# Mutating a nanobody against a DUF2914 domain-containing protein

Target, a DUF2914 domain-containing protein: MSRALVPILVFATGLASPLGAQEKPVTVDIAVARSVVDRMPVDTASAFPADVGQVACWTAVTGAAGTTIQHVWIQGENEYPVSLNVGGSPWRTWSTKSIPPEWAGEWRVEVRDVAGTVLATARFTVGS

Starting nanobody binder, numbered sequentially along its chain: QVQLVESGGGLVQAGGSLRLSCAASGRTESILFMGWFRQAPGKERDIVAAIEWSSGKAYYADSVKGRFTISRDNAKNTVYLQMNSLKPEDTAVYYCNALVRPPGGNLLVQSWGQGTQVTVSS

Modelled complex:
């Protein structure tokens, strides 16, 4: 069943070599929350009620200035990528996903670099 | 892993002031944010103010800007909320919160204090 998807992107723009920022290990702190307010994740959790409506993925990225990362929202075989530029170190950035009750179930967000390497993962449920 | 102990709540007349404190203990080096949330009867819990630990940058809800000030004392791992010009609508249970990096992981977790009641009488 196809549904309208309305991801909300928070942008930092720019292109950089994926390997040029790797003198130090890239680290990603990740949280899943009901919302982001004033650049903070609010009501972080790993389980949300079916009527949550929208979930946010908040990340703080260190060691990857001038690169791009993706927040990849995943349920089963379905992937919903959001590209985000990393403009500094540390860099805070987030994305949101509308999740109607019909999409209840197990979800995860993978944070990937441009090479597809998974830097961090957060799992969560929406349901019932 | 991080324990939070709040103090400073009470009853105050409208226009008055209170100062809340929240001391963190345990793995305090793993704290990324500390802040205050509040919950009034019949309402959802809302952010009041927060401070990013590494930078000292503070964030405020619009309803409290200009009246409330969040500050920190790094040596004591303590955050404060100075509440001035209090109004009856500020009546709520105030909760200290910390957003913390767990050992060996990237997924941040919240720690909450027990809550402290603030009652503003008209």
């Amino acid at each position: 069943m196809s549904r309208a998807l309305v991801p909300i992107l928070v942008f930092a723009t720019g292109l950089a070599s994926p390997l040029g920022a790797q003198e130090k290990p890239v680290t990603v702190d990740i949280a899943v929350a009901r919302s982001v307010v004033d650049r903070m994740p609010v009501d972080t959790a790993s389980a949300f009620p079916a009527d949550v409506g929208q979930v946010a993925c908040w990340t703080a990225v260190t060691g990857a200035a001038g690169t791009t990362i993706q927040h990849v929202w995943i349920q089963g075989e379905n992937e919903y990528p959001v590209s985000l530029n990393v403009g500094g170190s540390p860099w805070r950035t987030w994305s949101t996903k509308s999740i109607p009750p019909e999409w209840a179930g197990e979800w995860r967000v993978e944070v990937r670099d441009v090479a597809g390497t998974v830097l961090a993962t957060a799992r969560f449920t929406v349901g019932s | 892993q991080v324990q939070l102990v709040e103090s400073g709540g009470g009853l105050v007349q409208a226009g008055g002031s209170l100062r809340l404190s929240c001391a963190a203990s345990g793995r305090t080096e793993s704290i990324l944010f500390m802040g205050w949330f509040r919950q009034a009867p019949g309402k959802e819990r809302d952010i009041v103010a927060a401070i990013e630990w590494s930078s000292g940058k503070a964030y405020y809800a619009d309803s409290v800007k200009g009246r409330f000030t969040i500050s920190r004392d790094n040596a004591k791992n303590t955050v404060y909320l100075q509440m001035n010009s209090l109004k009856p609508e500020d009546t709520a249970v105030y909760y200290c919160n910390a957003l913390v990096r767990p050992p060996g992981g990237n997924l941040l977790v919240q720690s909450w204090g027990q809550g402290t009641q603030v009652t503003v009488s008209s």

Every structure described here, and every gain, loss or lack of change in binding, is a computational estimate rather than a measurement.

## CDR3 and the target's strands

Is mutating the binder's proline 102 to glutamine a gain-of-affinity substitution? Yes, predicted affinity improves, and this variant becomes the incumbent, the best design so far and the one that receives further mutations.

Neither residue makes steady contact with the target from this CDR3 position. Elsewhere, binder Phe33 and Tyr59 settle against target Arg92 and binder Phe37 meets target Val42, while some contacts disappear, including the salt bridge from binder Glu52 to Arg92. Removing proline may relax the loop, but no direct contact explains the gain.

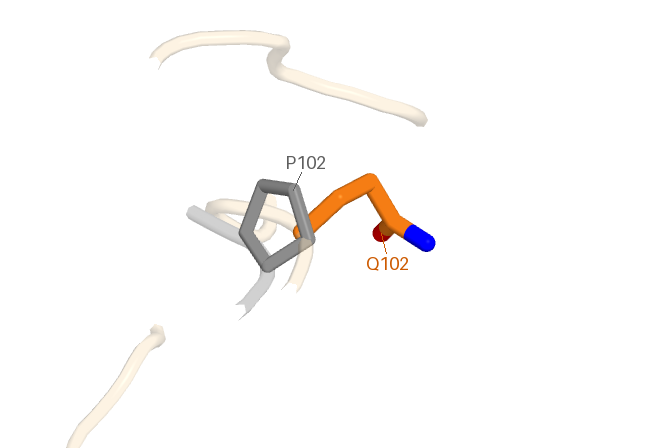
Proline 102 to glutamine, with the old side chain gray, the new one orange, and no target residue (otherwise blue) near enough to draw. Here and below, any dashes link polar atoms that lie close in one sampled model; the text follows the consensus of the predictions, so the two can differ.

Can you tell whether changing the binder's leucine 108 to tyrosine damages the interface? Yes, predicted binding suffers badly, so leucine stays.

Leu108 rests against target Asp29, Ile30 and Trp58, and its backbone hydrogen-bonds to that of Ile30. The tyrosine variant cannot be placed reliably on the target. A plausible inference is that the long, rigid ring does not fit where the two backbones meet.

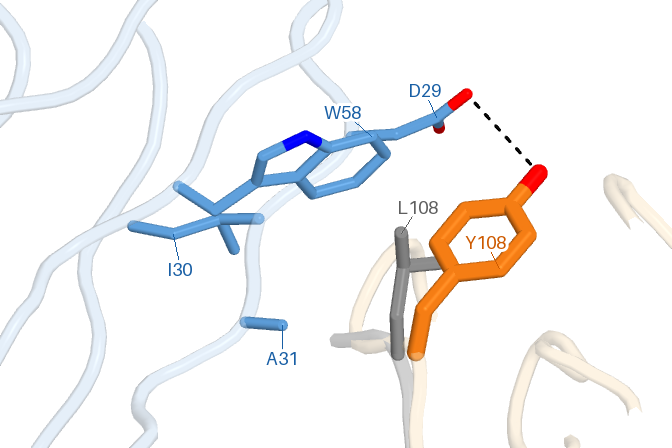
Leucine 108 to tyrosine, with target Asp29, Ile30, Ala31 and Trp58.

Does mutating the binder's leucine 107 to tyrosine compromise binding? Yes, binding is predicted to weaken, and the incumbent stands.

Leu107 only grazes target Ile30 and Ala122. Tyrosine lies against Ala122 and adds a hydrogen bond to the backbone of target Ala45. These contacts do not explain the loss, and they show that a new hydrogen bond need not improve a design.

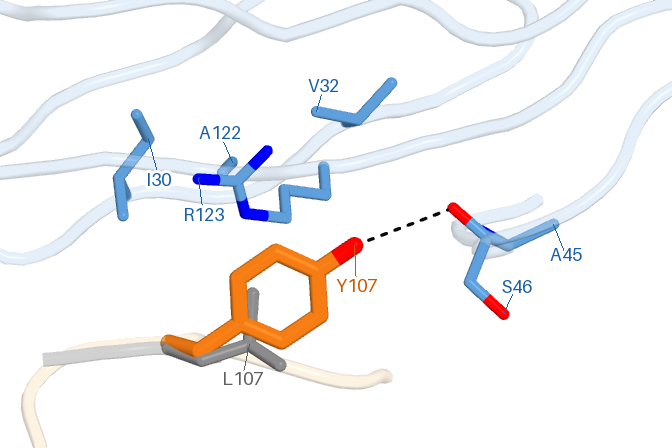
Leucine 107 to tyrosine, with target residues including Ile30, Ala45 and Ala122.

Do the binder mutations leucine 99 to phenylalanine and glutamine 110 to histidine together improve recognition of the target? No, predicted recognition worsens sharply, and neither is kept.

Phe99 retains leucine's contacts with target Pro41 and Trp58 and also reaches Ala31. His110 stays against target Thr44, but its side chain hydrogen-bonds to the backbone of Pro41, where glutamine bonded to those of Asp43 and Thr44. Crowding or redirected hydrogen bonding could be responsible, and this variant alone cannot separate them.

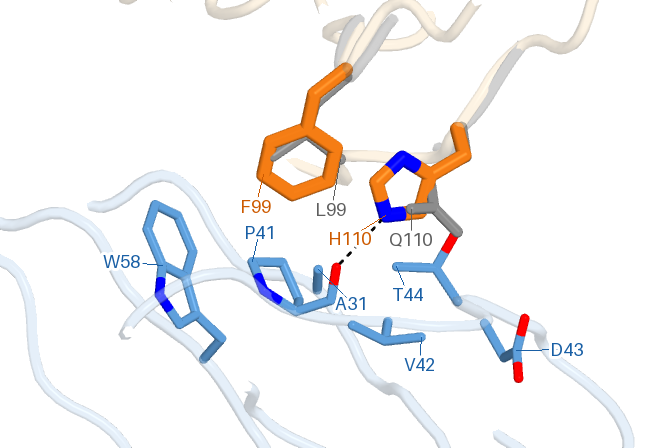
Leucine 99 to phenylalanine and glutamine 110 to histidine, with target Ala31, Pro41 through Thr44, and Trp58.

If the binder differed from the incumbent only by leucine 107 to aspartate, would binding remain the same? No, it is predicted to fall steeply, so leucine is retained.

Leucine's light touch on target Ile30 and Ala122 becomes an equally light touch on Ile30 and Thr121. Aspartate probably pays for bringing a charge near nonpolar groups without a partner. Together with the tyrosine result, this suggests a preference for a moderately sized, nonpolar side chain.

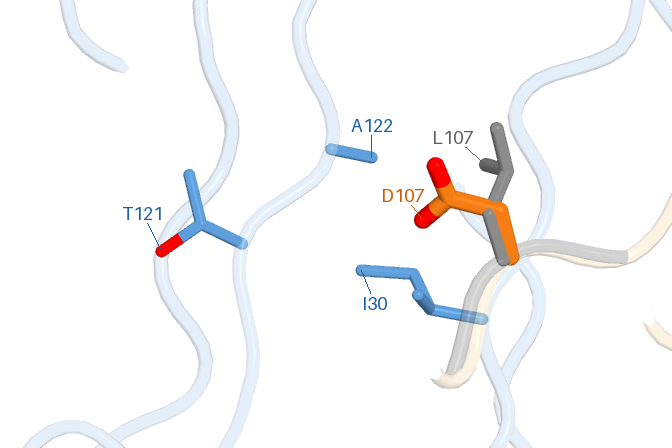
Leucine 107 to aspartate, with target Ile30, Thr121 and Ala122.

How would mutating the binder's arginine 101 to tyrosine change the interaction? It is expected to weaken it, and arginine stays.

Arg101 forms a salt bridge with target Asp29. Tyrosine touches and hydrogen-bonds to the same aspartate but offers no positive charge, a likely reason for the decline. Binder Leu32 also loses contact with Asp29, and binder Phe33 with target Trp58.

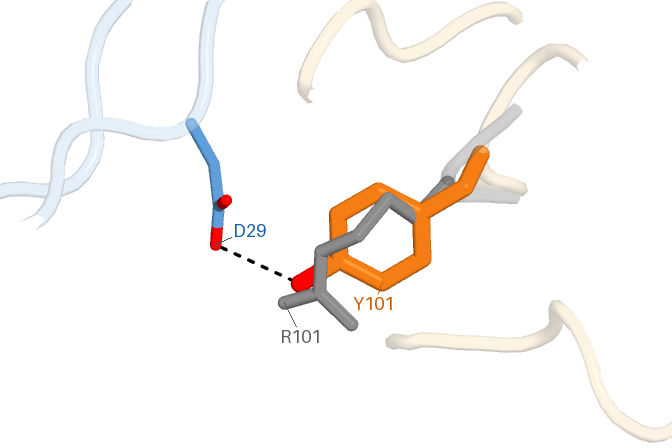
Arginine 101 to tyrosine, with target Asp29.

Is the binder's glutamine 110 to histidine, on its own, a gain-of-affinity substitution? No, it reduces computed affinity and is set aside.

Again, side-chain hydrogen bonds to the target backbone at Asp43 and Thr44 give way to bonding at Pro41. Glutamine's flexible amide seems to suit this target loop better than a ring does. The loss is smaller than when Phe99 accompanies it, suggesting that phenylalanine adds its own cost in that pair.

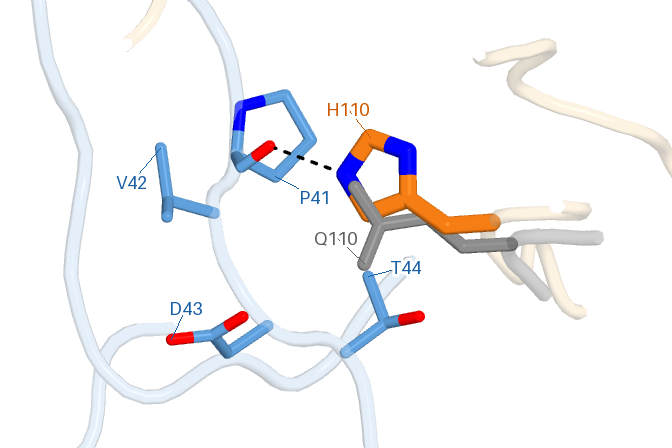
Glutamine 110 to histidine, with target Pro41, Val42, Asp43 and Thr44.

Would you say that asparagine 106 to aspartate plus leucine 108 to valine in the binder damages the interface? Yes, modelled binding suffers, and both mutations are dropped.

Both positions keep their backbone hydrogen bonds with target Ile30. Asp106 still touches target Val28 but cannot donate the side-chain hydrogen bond that asparagine gives to its backbone. The shorter Val108 reaches target Asp29 and Trp58 but no longer nestles against Ile30. Either loss could matter.

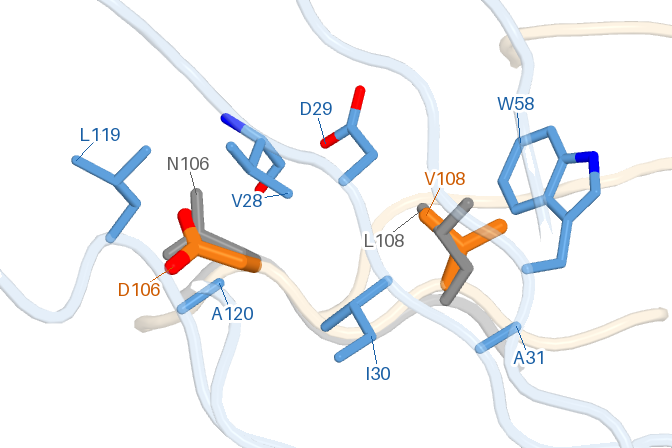
Asparagine 106 to aspartate and leucine 108 to valine, with target residues including Val28, Asp29, Ile30 and Trp58.

## CDR1 and the patch around target Trp58

Does changing the binder's phenylalanine 33 to leucine compromise binding? No, predicted binding is about the same, and with no clear gain the incumbent keeps phenylalanine.

Leucine preserves the contacts with target Met40 and Trp58 and gives up the one with Arg92, while binder Leu32 moves from target Asp29 to Trp58. This patch appears content with hydrophobic cover, whether aromatic or aliphatic.

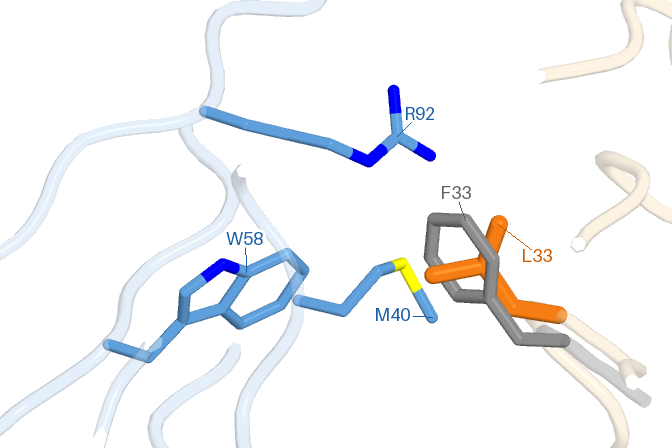
Phenylalanine 33 to leucine, with target Met40, Trp58 and Arg92.

## The CDR3 backbone pairing and the CDR2 flank

Do glycine 104 to arginine and asparagine 106 to glycine give the binder improved recognition of the target? Yes, predicted recognition improves, and both pass into the new incumbent.

Gly104 has no steady contact, and Arg104 merely brushes target Thr27. At position 106, asparagine uses its side chain to hydrogen-bond to the backbone of target Val28. Glycine bonds through its own backbone to both Val28 and Ile30, much as neighbouring strands pair in a sheet.

The binder also shifts on the target, restoring the salt bridge between binder Glu52 and target Arg92. Closer strand pairing is a reasonable explanation, though this variant does not isolate either mutation.

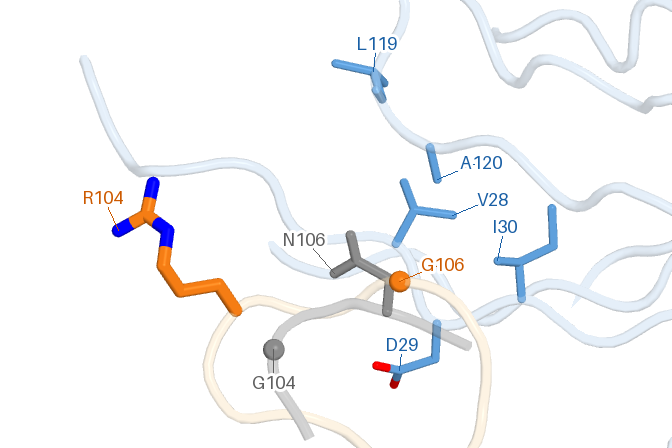
Glycine 104 to arginine and asparagine 106 to glycine, with target Val28, Asp29, Ile30, Leu119 and Ala120.

If the binder's lysine 57 to glycine and leucine 99 to isoleucine were the only differences from the incumbent, would binding remain the same? No, it is predicted to increase, and this variant takes over as incumbent.

Lys57 touches target Asp38 but holds its positive charge near target Arg39. Glycine removes that charge and just skims target Met40. At position 99, faint contacts with target Pro41 and Thr44 dwindle to Thr44 alone. Relief of repulsion may explain the gain, but isoleucine could also contribute.

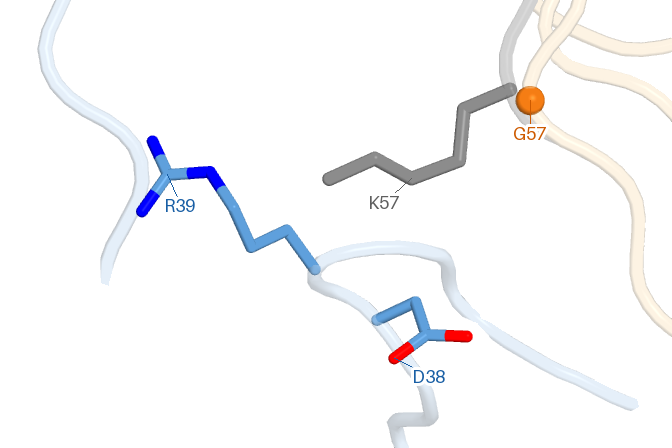
Lysine 57 to glycine, with target Asp38 and Arg39.

How would arginine 104 to threonine and leucine 108 to phenylalanine change the binder's interaction with the target? They are predicted to weaken it greatly, so neither is carried forward.

In the incumbent, Arg104 hardly reaches target Thr27, whereas Leu108 fits against target Asp29, Ala31 and Trp58. The variant yields no dependable bound structure. Its resemblance to the Tyr108 result casts suspicion on the aromatic ring, without clearing threonine.

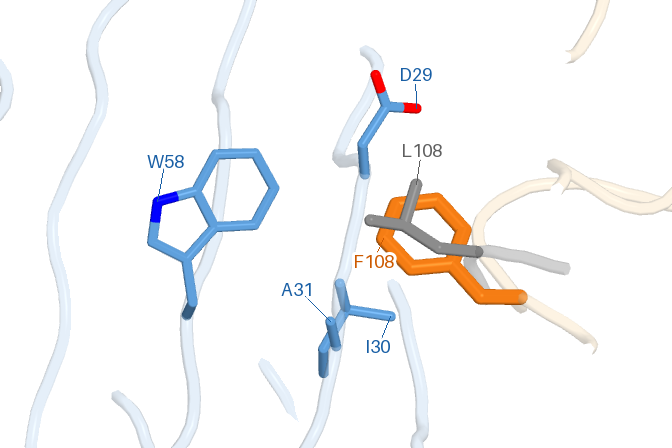
Leucine 108 to phenylalanine, with target Asp29, Ile30, Ala31 and Trp58.

Is the binder's arginine 101 to tyrosine a gain-of-affinity substitution in the present incumbent? No, it greatly reduces predicted affinity, and arginine remains.

The mutation again removes the charge that pairs with target Asp29, and this time the binder's placement is too uncertain to describe. A loss in both backgrounds supports the inference that this salt bridge matters.

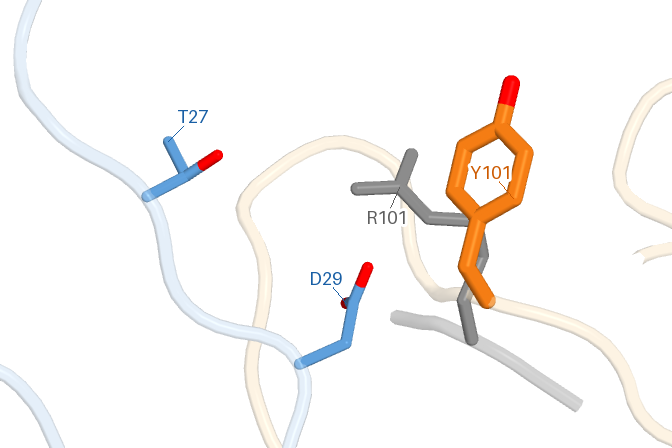
Arginine 101 to tyrosine, with target Thr27 and Asp29.

Can you tell whether reverting the binder's glycine 106 to asparagine damages the interface? Yes, computed binding suffers heavily, so glycine stays.

Asparagine adds side-chain contact with target Val28 and Ala120 and keeps the backbone bond to Ile30. However, its side chain takes over the hydrogen bond to Val28 from the binder's backbone. Because Arg104 is still present, this reversal isolates the value of glycine in this incumbent. Having no side chain probably lets the backbones pair more closely.

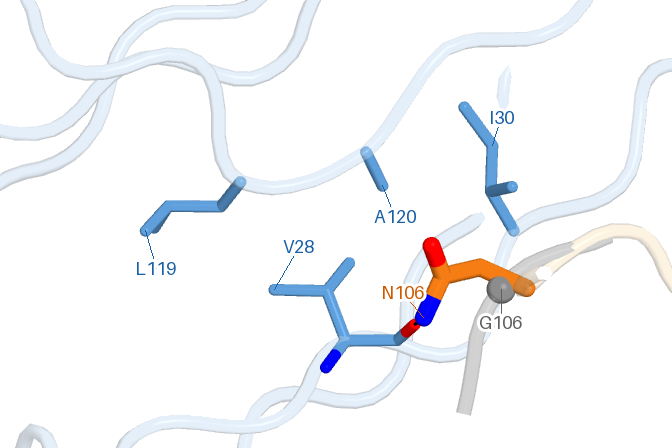
Glycine 106 to asparagine, with target Val28, Ile30, Leu119 and Ala120.

Does mutating the binder's glutamate 52 to aspartate compromise binding? It doesn't; it strengthens predicted binding, and the variant becomes the incumbent.

Both acids form a salt bridge with target Arg92, but aspartate is one methylene group shorter. With it, binder Phe33 also comes to rest against Arg92. The shorter side chain may hold the arginine where it can meet both the charge and the aromatic ring.

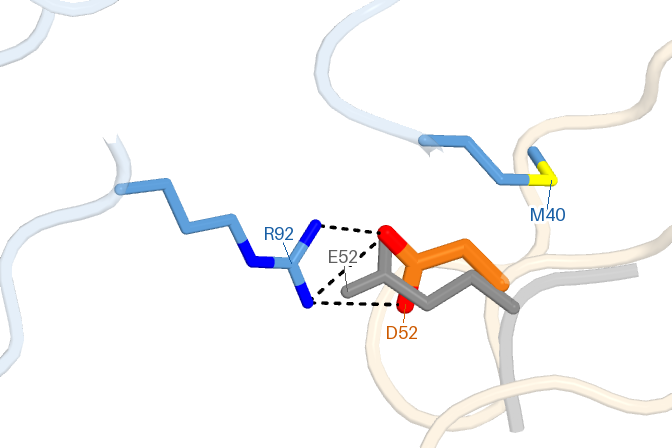
Glutamate 52 to aspartate, with target Met40 and Arg92.

Do the binder mutations tyrosine 59 to phenylalanine and leucine 108 to asparagine confer improved recognition? No, predicted recognition is far worse, and the incumbent is unchanged.

Tyr59 lies against target Val37 and Val42, and Leu108 against target Asp29, Ala31 and Trp58. No trustworthy arrangement emerges for the variant. A polar amide probably suits leucine's largely nonpolar surroundings poorly, although losing the tyrosine hydroxyl cannot be ruled out as a cause.

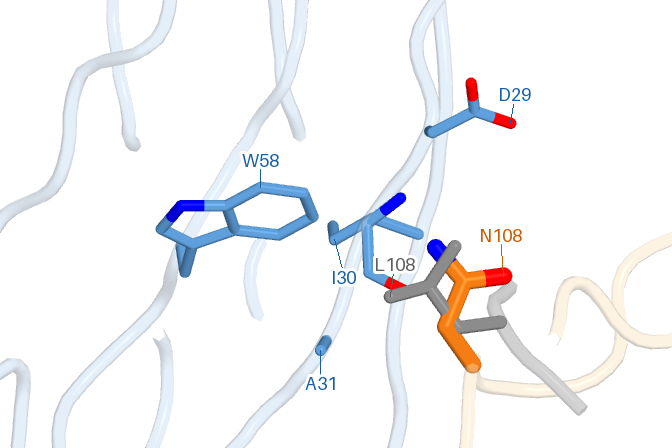
Leucine 108 to asparagine, with target Asp29, Ile30, Ala31 and Trp58.

## The whole interface

The best design overall is: QVQLVESGGGLVQAGGSLRLSCAASGRTESILFMGWFRQAPGKERDIVAAIDWSSGGAYYADSVKGRFTISRDNAKNTVYLQMNSLKPEDTAVYYCNAIVRQPRGGLLVQSWGQGTQVTVSS

It carries glutamate 52 to aspartate, lysine 57 to glycine, leucine 99 to isoleucine, proline 102 to glutamine, glycine 104 to arginine and asparagine 106 to glycine. It is predicted to bind far better than the starting nanobody, and its interface is modelled with confidence.

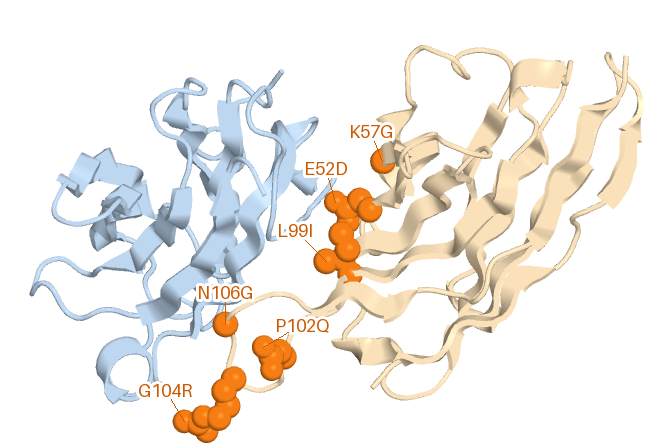
The final complex, with the target pale blue, the binder pale orange, and side chains that differ from the start as orange spheres.

The predictions favor a binder whose CDR3 pairs backbone to backbone with the target strand at Val28 and Ile30. That pairing does best with glycine at binder position 106 and leucine at 108, the latter covering target Ala31 and Trp58. Nearby, the binder's preferred residues are leucine at 107, against target Ala122, and glutamine at 110, hydrogen-bonding to target Thr44.

They also favor matched charges, with binder Arg101 facing target Asp29 and the short acid Asp52 facing target Arg92. A hydrophobic residue at binder position 33, either phenylalanine or leucine, covers target Met40 and Trp58, while binder Tyr59 covers target Val37 and Val42. Glutamine is preferred to proline at binder position 102, apparently for indirect reasons.

In the binder, the predictions argue against tyrosine at 101, asparagine at 106, aspartate or tyrosine at 107, tyrosine at 108 and histidine at 110. With less certainty, because the mutations come in pairs, they also discourage phenylalanine at 99, the other replacements tried at 108, and a positive charge at 57 beside target Arg39.